Fitting an antibody Fv to a YdhG-like domain-containing protein

A site that mixes aromatic rings, exposed backbone and basic side chains asks several things of a binder at once. Rings need close packing, while polar groups that lose their water need new partners at the right distance. The site considered here, on a YdhG-like domain-containing protein, posed this problem for an antibody Fv. All structures and binding effects described below were computed, and none was measured in an experiment.

Target sequence: MDSVQEYIDAIAPGHRSLFDRVSGLILEEFPQASVALSYGMPTYRVEKRRLHVGVWQHGVSIYGWGTDRDGGFSSRHPTLISGKATIRLRSKDTAVVTDDELRALIRAALRA

Starting design: VH: QVQLQESGPGLVKPSQTLSLTCSFSGFSIDDENTANGWIRQPSGKGLEWLAYILYADIKRYNPSLKSRLTISKDTSKNQVSLKITSVTAADTAVYFCARHEGGSWEYWGQGTLVTVSS VL: DIQMTQSTSSLSASVGDRVTITCRASQRFGDNLAWYQQKPGKAVKLLIYYADTLQSGVPSRFSGSGSGTDYTLTISSLQQEDFATYFCQQEGRYGVTFGQGTKLEIK

The two are predicted to dock like this:
């Protein structure tokens, strides 16, 4: 808890709003999720499932979603996928992804 | 059965590059939500984290050593490798590979001794 | 860098004793703190993570507690197989650091 809050407090102002949007949607969908740092970033755990949400150079990255458990996100947004299993959202273009799309991703990734 | 096996040179001369490889069996180094990496222990001393690489190819390095370290993976061989450049006697240690899963370093190899000596 | 200090490098105890090993961080890092057991010739074993969560397969006589900068590992009734060296470890924003270890020896 304290290490997560310290991370959040240190997020560059240009990325904080996008981080809060993603984090807020996770906790709305899964109020019981536990939150801790893993791999140096906030990690949301529901039972055996995890999502990692961190800040990168241009915005927010999401890790831990399974390729067949992303609610169709990769098919709709192939240009936001980096490498094998990373979603990279840009803080200067937040309209590209809707809250409903993020909720679908979050449900698919964290639902047992 | 899960196994991590370090492979290293045993003896390296000062100023040369130390190369280490860890072979993983029983799981994939690309399993989601995992990282694999290296920790060392000089004789009679504590443990020092060197680096890890995530399934998503994100790399993290010990800040005090990062200019000398390179971590990489070869998914087809299920191997993680570490290079340490410009070695000195201070790099003499037992080198462990380890896998981070479920919140911390759950799996460790038995370690391989590397001695830096002229 | 966050330094982890185990104030006792060696501790003598008898089978059946309650043993407490302490670990102090130079600053707050959050509570992603782990405890490990190391025995000669054996792989390092994870005991506790997130300060107080017991790893699967670890006997319930082991427990962890603490927050902020001060953490403890407790063995409620020491067994013969518990004589080993114990390390704490933090994981935070800037990486991973370990305590120097506490060797638990038979009295």
């Amino acid at each position: 808890m304290d290490s997560v809050q310290e991370y959040i407090d240190a997020i560059a102002p240009g990325h904080r709003s996008l981080f809060d949007r993603v984090s807020g949607l996770i906790l709305e969908e899964f109020p019981q999720a536990s939150v801790a740092l893993s791999y140096g970033m906030p990690t949301y755990r529901v039972e055996k499932r995890r999502l990692h949400v961190g800040v990168w150079q241009h915005g927010v990255s999401i890790y831990g979603w399974g390729t067949d458990r992303d609610g169709g996100f990769s098919s709709r947004h192939p240009t936001l996928i980096s490498g094998k299993a990373t979603i990279r959202l840009r803080s200067k273009d937040t309209a590209v992804v809707t809250d409903d799309e993020l909720r679908a991703l979050i449900r698919a990734a964290l639902r047992a | 059965q899960v196994q991590l096996q370090e492979s290293g040179p045993g003896l390296v001369k000062p100023s040369q590059t130390l190369s280490l490889t860890c072979s993983f069996s029983g799981f994939s180094i690309d399993d989601e939500n995992t990282a694999n990496g290296w920790i060392r222990q000089p004789s009679g001393k504590g443990l020092e984290w060197l680096a890890y690489i995530l399934y998503a190819d994100i790399k993290r390095y010990n800040p005090s050593l990062k200019s000398r370290l390179t971590i990489s993976k070869d998914t087809s061989k299920n191997q993680v490798s570490l290079k340490i450049t410009s070695v000195t006697a201070a790099d003499t240690a037992v080198y462990f590979c380890a896998r981070h899963e479920g919140g911390s370093w759950e799996y460790w190899g038995q370690g391989t001794l590397v001695t830096v000596s002229s | 860098d966050i330094q982890m200090t185990q104030s006792t490098s060696s501790l003598s105890a008898s089978v059946g004793d309650r043993v407490t090993i302490t670990c102090r961080a130079s600053q707050r890092f959050g509570d992603n703190l782990a405890w490990y057991q190391q025995k000669p010739g054996k792989a390092v074993k994870l005991l506790i993570y997130y300060a107080d969560t017991l790893q699967s397969g670890v006997p319930s006589r082991f427990s962890g507690s603490g927050s902020g900068t001060d953490y403890t590992l407790t063995i409620s009734s020491l067994q013969q197989e518990d004589f080993a060296t114990y390390f704490c470890q933090q994981e935070g924003r800037y990486g991973v650091t370990f305590g120097q270890g506490t060797k638990l020896e038979i009295k």

Residues are numbered sequentially along each chain, without a standard antibody scheme, and binder residues are marked VH or VL. In the starting model, residues from all three VH loops and the third VL loop met at target Tyr39. Each variant was made from the best design so far and compared with it.

1. VH A35K replaced an alanine in CDR-H1 that lay against target Tyr39 and hydrogen-bonded to it through the backbone. Predicted affinity fell, and the edit was dropped. The variant could not be placed reliably on the target, but a long, charged side chain probably had too little room beside the ring.

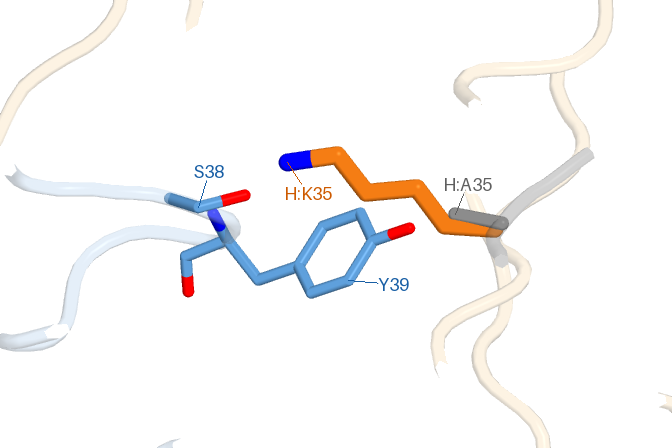
VH A35K overlaid on the earlier design's pose, with the old side chain in gray, the new one in orange and target Ser38 and Tyr39 in blue. Only one of the repeated predictions is pictured each time, with dashes for its possible hydrogen bonds; the text goes by what most predictions agree on, which may be fewer bonds.

2. VH H100W + VL E91L changed two partners of target Tyr39. VH His100 in CDR-H3 touched it and bonded to it through the binder's backbone, while VL Glu91 in CDR-L3 hydrogen-bonded to the tyrosine's main chain. The pair lowered predicted affinity and gave no dependable binding geometry. Tryptophan may have crowded the site, and a leucine side chain cannot accept a hydrogen bond, so either edit could have been responsible.

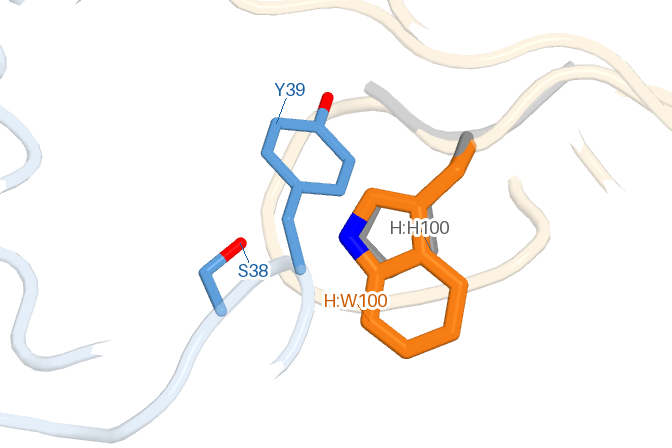
VH H100W overlaid on the earlier pose, beside target Ser38 and Tyr39.

3. VH N33D altered a CDR-H1 asparagine that hydrogen-bonded to target His52, touched Gly64 and bonded through its backbone to Tyr39. Predicted affinity rose, and the edit was carried forward. The aspartate kept the bond to target His52 and added a salt bridge to Arg50. The likely benefit was a negative charge beside a basic residue, obtained with almost no change in shape.

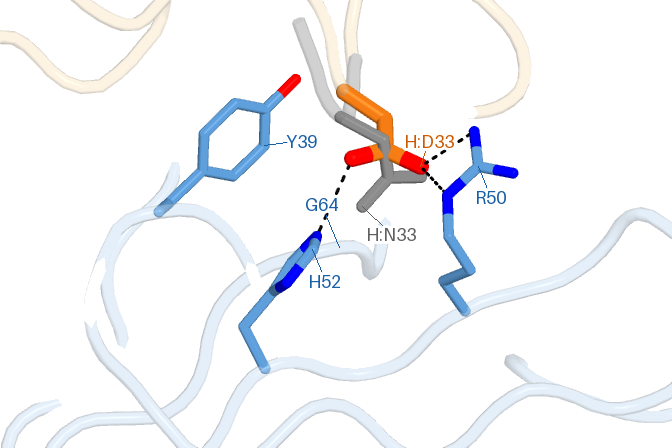
VH N33D with target Tyr39, Arg50, His52 and Gly64.

4. VH D33E + VL Y94F lengthened the acid that engaged target Arg50 and His52, and took the hydroxyl from a CDR-L3 tyrosine that grazed target Glu6. Predicted affinity fell sharply. VH Glu33 still bonded to target His52 but rested against Arg50 without a salt bridge, and VL Phe94 made no lasting contact. The extra methylene probably misplaced the carboxylate, although the edits were not tested separately.

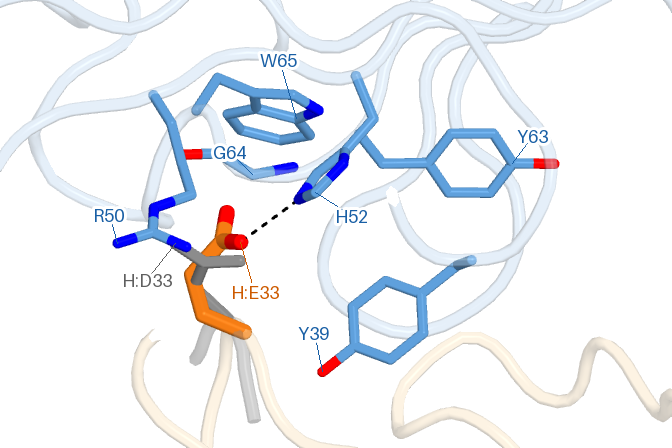
VH D33E among target Tyr39, Arg50, His52 and Gly64.

5. VH A35R put arginine in place of the alanine adjoining target Tyr39. A large fall in predicted affinity followed, and the modelled complex was too uncertain to interpret. As with lysine, the position seemed unable to accommodate a long, positive side chain.

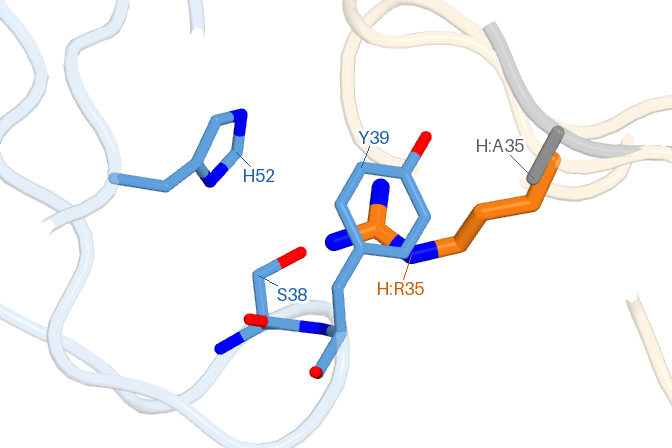
VH A35R overlaid on the earlier pose, near target Ser38, Tyr39 and His52.

6. VH L54N + VL Y50F edited a CDR-H2 leucine lying against target Tyr39 and a CDR-L2 tyrosine lying against target Arg45. Predicted affinity fell. Both new residues kept those partners, but VH His100 lost its packing and hydrogen bond with target Tyr39. A polar amide may have made a poorer wall around the ring than leucine, though the missing VL hydroxyl could also have mattered.

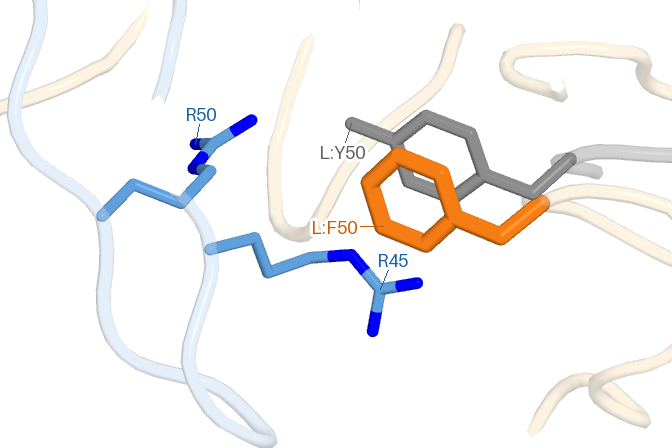
VL Y50F with target Arg45 and Arg50.

7. VH H100G + VL E91V removed a histidine side chain that touched and hydrogen-bonded to target Tyr39, and replaced the glutamate that met target Ser38 and the Tyr39 backbone. Predicted affinity fell steeply, with no trustworthy arrangement of the complex. Glycine presumably left a gap and valine left a backbone group unpaired, but their separate costs were unknown.

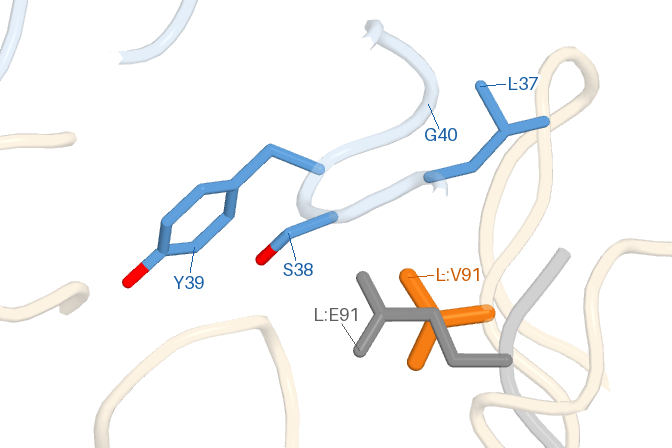
VL E91V beside target Leu37, Ser38, Tyr39 and Gly40.

8. VH D33G deleted the side chain that paired with target Arg50 and His52. This single edit lowered predicted affinity greatly. No new contacts could be assigned with confidence. Loss of the carboxylate was the simplest explanation, perhaps compounded by a more flexible loop.

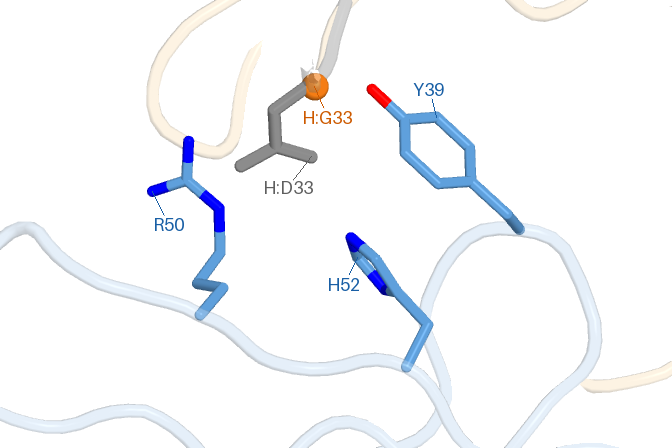
VH D33G overlaid on the earlier pose, with target Tyr39, Arg50 and His52.

9. VH L54E exchanged the leucine flanking target Tyr39 for an acid. Predicted affinity fell far below that of the best design so far, and the binding geometry was uncertain. Burying a carboxylate against a ring carries a high desolvation cost. Together with the asparagine variant, this suggested a need for a nonpolar side chain here.

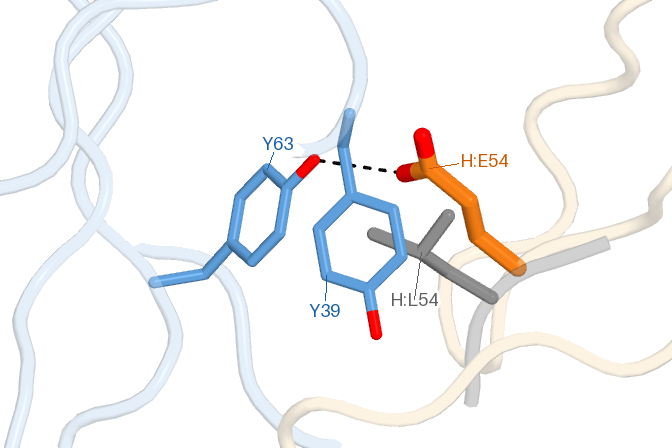
VH L54E with target Tyr39 and Tyr63.

10. VH Y55W + VH I58E changed two CDR-H2 residues, a tyrosine bonded to the backbone of target Gly64 and an isoleucine resting on target Tyr63. Predicted affinity rose sharply, and both edits joined VH N33D in the best design so far. VH Trp55 packed against target Tyr39 and Tyr63. VH Glu58 stayed against target Tyr63, hydrogen-bonded to it and formed a salt bridge with Arg88. The broad indole plausibly filled space between the rings while the acid served the polar groups nearby, but neither edit could be credited alone.

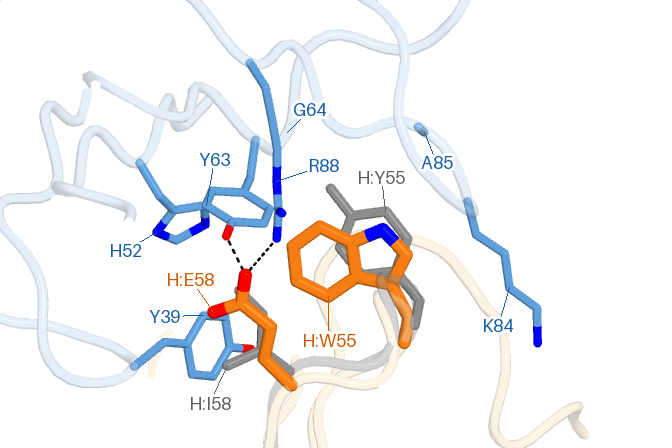
VH Y55W + VH I58E with target residues including Tyr39, Tyr63, Gly64 and Arg88.

11. VL N32E replaced a CDR-L1 asparagine that hydrogen-bonded to the backbone of target Leu37. Predicted affinity was essentially unchanged, so the edit was not kept. The glutamate bonded to target Ser38 and formed a salt bridge with Arg50, while VL Asp31 gained one with target Arg45. These gains may only have repaid the lost backbone bond and the cost of desolvating the charges.

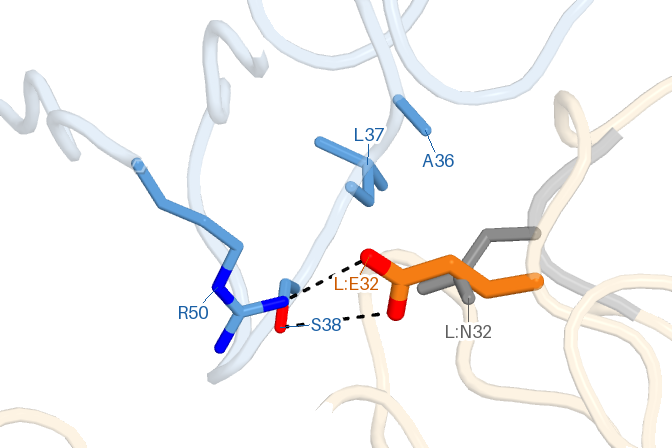
VL N32E with target Ala36, Leu37, Ser38 and Arg50.

12. VH W55Y + VL E91N restored tyrosine where tryptophan spanned target Tyr39 and Tyr63, and replaced the glutamate that now bonded to the backbone of target Tyr39 and Gly40. The fall in predicted affinity was large. VH Tyr55 contacted target Gly64 and Ala85 instead of the rings, and VL Asn91 only brushed the target. Lost aromatic packing and lost backbone bonds could each have contributed.

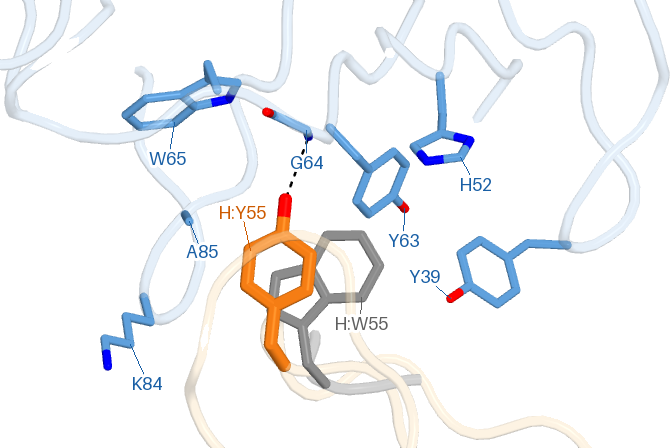
VH W55Y among target Tyr39, Tyr63, Gly64 and Ala85.

13. VH A35S + VL G92P changed the alanine against target Tyr39 and a CDR-L3 glycine in glancing contact with target Ser3 and Leu37. Predicted affinity held about level, and neither edit was retained. The serine still met target Tyr39, and the proline touched the target only lightly. Serine was apparently small enough for a space that had not suited lysine or arginine.

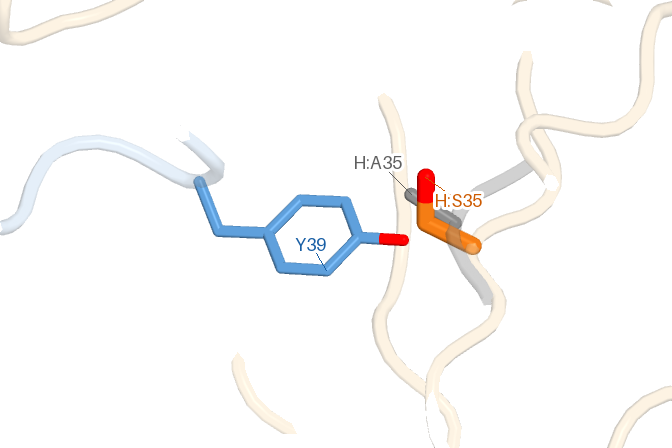
VH A35S beside target Tyr39.

14. VH Y52F took the hydroxyl from a CDR-H2 tyrosine that lay against target Tyr39 and hydrogen-bonded to the Gly40 backbone. Predicted affinity fell. Phenylalanine preserved the packing but could not make the bond, which probably explained the loss.

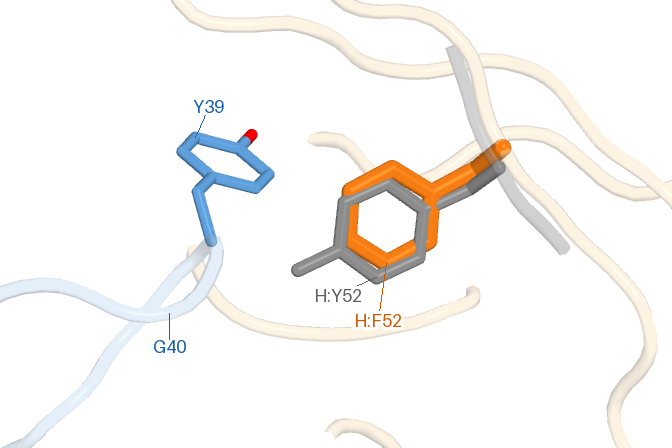
VH Y52F with target Tyr39 and Gly40.

15. VH Y52I replaced the same partner of target Tyr39 and Gly40 with a branched aliphatic residue. This also lowered predicted affinity. Isoleucine touched target Tyr39 without bonding to Gly40, and VH Asp33, VL Gln27 and VL Arg28 lost hydrogen bonds as contacts shifted elsewhere. Hydrophobic contact alone seemed insufficient at this position.

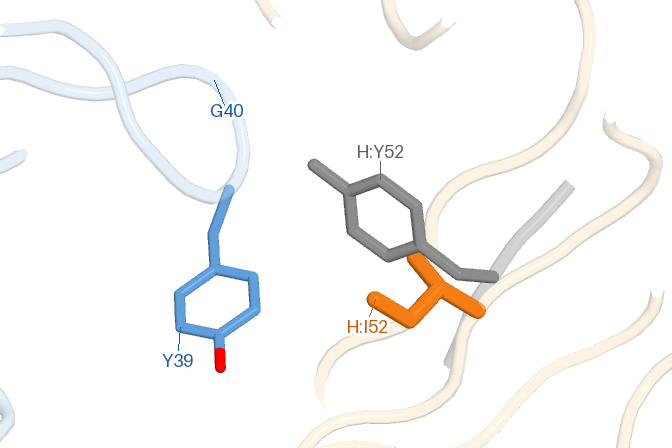
VH Y52I with target Tyr39 and Gly40.

16. VL F29N edited a CDR-L1 phenylalanine that only skimmed target Ser3, Ala36 and Leu37. Predicted affinity rose, and the edit was kept. The asparagine settled against those residues and hydrogen-bonded to the backbone of target Leu37. Nearby, VL Gln27 gained contacts with target Met1 and Ser3, and VL Arg28 traded its contact with target Asp2 for a backbone bond to Met1. The smaller, polar side chain probably let the loop sit closer.

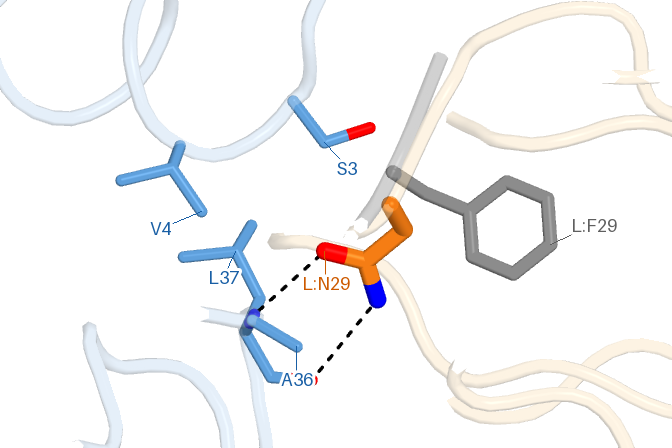
VL F29N with target Ser3, Val4, Ala36 and Leu37.

17. VH D33Y + VL N29Y put tyrosines in place of the aspartate bonded to target Tyr39, Arg50 and His52 and the asparagine seated against target Ser3, Ala36 and Leu37. Predicted affinity fell heavily. VH Tyr33 reached the backbone of target Trp65 and Gly66 but gave up Arg50 and His52. VL Tyr29 kept only a faint contact with target Ser3, and its neighbors lost their hold on Met1. Both rings probably displaced better-matched polar groups, though their shares of the loss could not be separated.

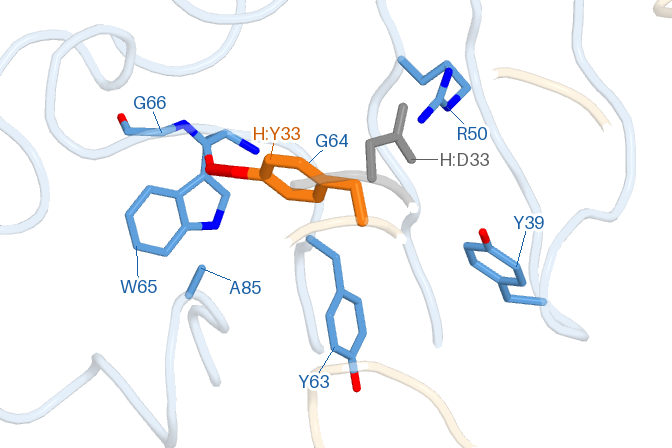
VH D33Y among target Tyr39, Arg50, Gly64, Trp65 and Gly66.

The best design overall was variant 16, which carried VH N33D + VH Y55W + VH I58E + VL F29N. Its predicted affinity was far above that of the start, and its interface was modelled with confidence.

Final design: VH: QVQLQESGPGLVKPSQTLSLTCSFSGFSIDDEDTANGWIRQPSGKGLEWLAYILWADEKRYNPSLKSRLTISKDTSKNQVSLKITSVTAADTAVYFCARHEGGSWEYWGQGTLVTVSS VL: DIQMTQSTSSLSASVGDRVTITCRASQRNGDNLAWYQQKPGKAVKLLIYYADTLQSGVPSRFSGSGSGTDYTLTISSLQQEDFATYFCQQEGRYGVTFGQGTKLEIK

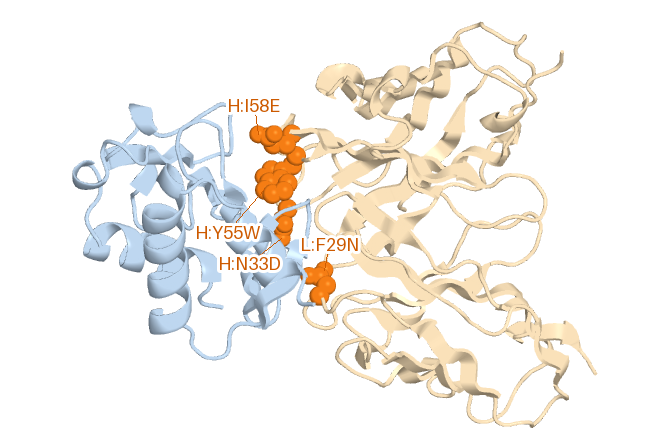
The final complex, with the target in pale blue, the binder in pale orange and the side chains that differ from the start as orange spheres.

The predictions favored a close enclosure of target Tyr39, built from a small residue at VH 35, tyrosine at VH 52 and nonpolar leucine at VH 54. The VH Tyr52 hydroxyl appeared useful, although its bond to target Gly40 was not seen in the final model. VH His100 and VL Glu91 supplied hydrogen bonds to the same target loop and seemed worth keeping, on the evidence of paired edits only.

Around this center, the predictions favored a short acid at VH 33 for target Arg50 and His52, the combination of VH Trp55 and VH Glu58 for target Tyr39, Tyr63 and Arg88, and a compact amide at VL 29 for the backbone of target Leu37. They weighed against long, positive side chains at VH 35, polar or charged ones at VH 54, changes of side-chain size at VH 33 and bulky rings at VL 29. Extra salt bridges from CDR-L1 brought no predicted gain, so a charge was best judged by its reach and by the contact it replaced.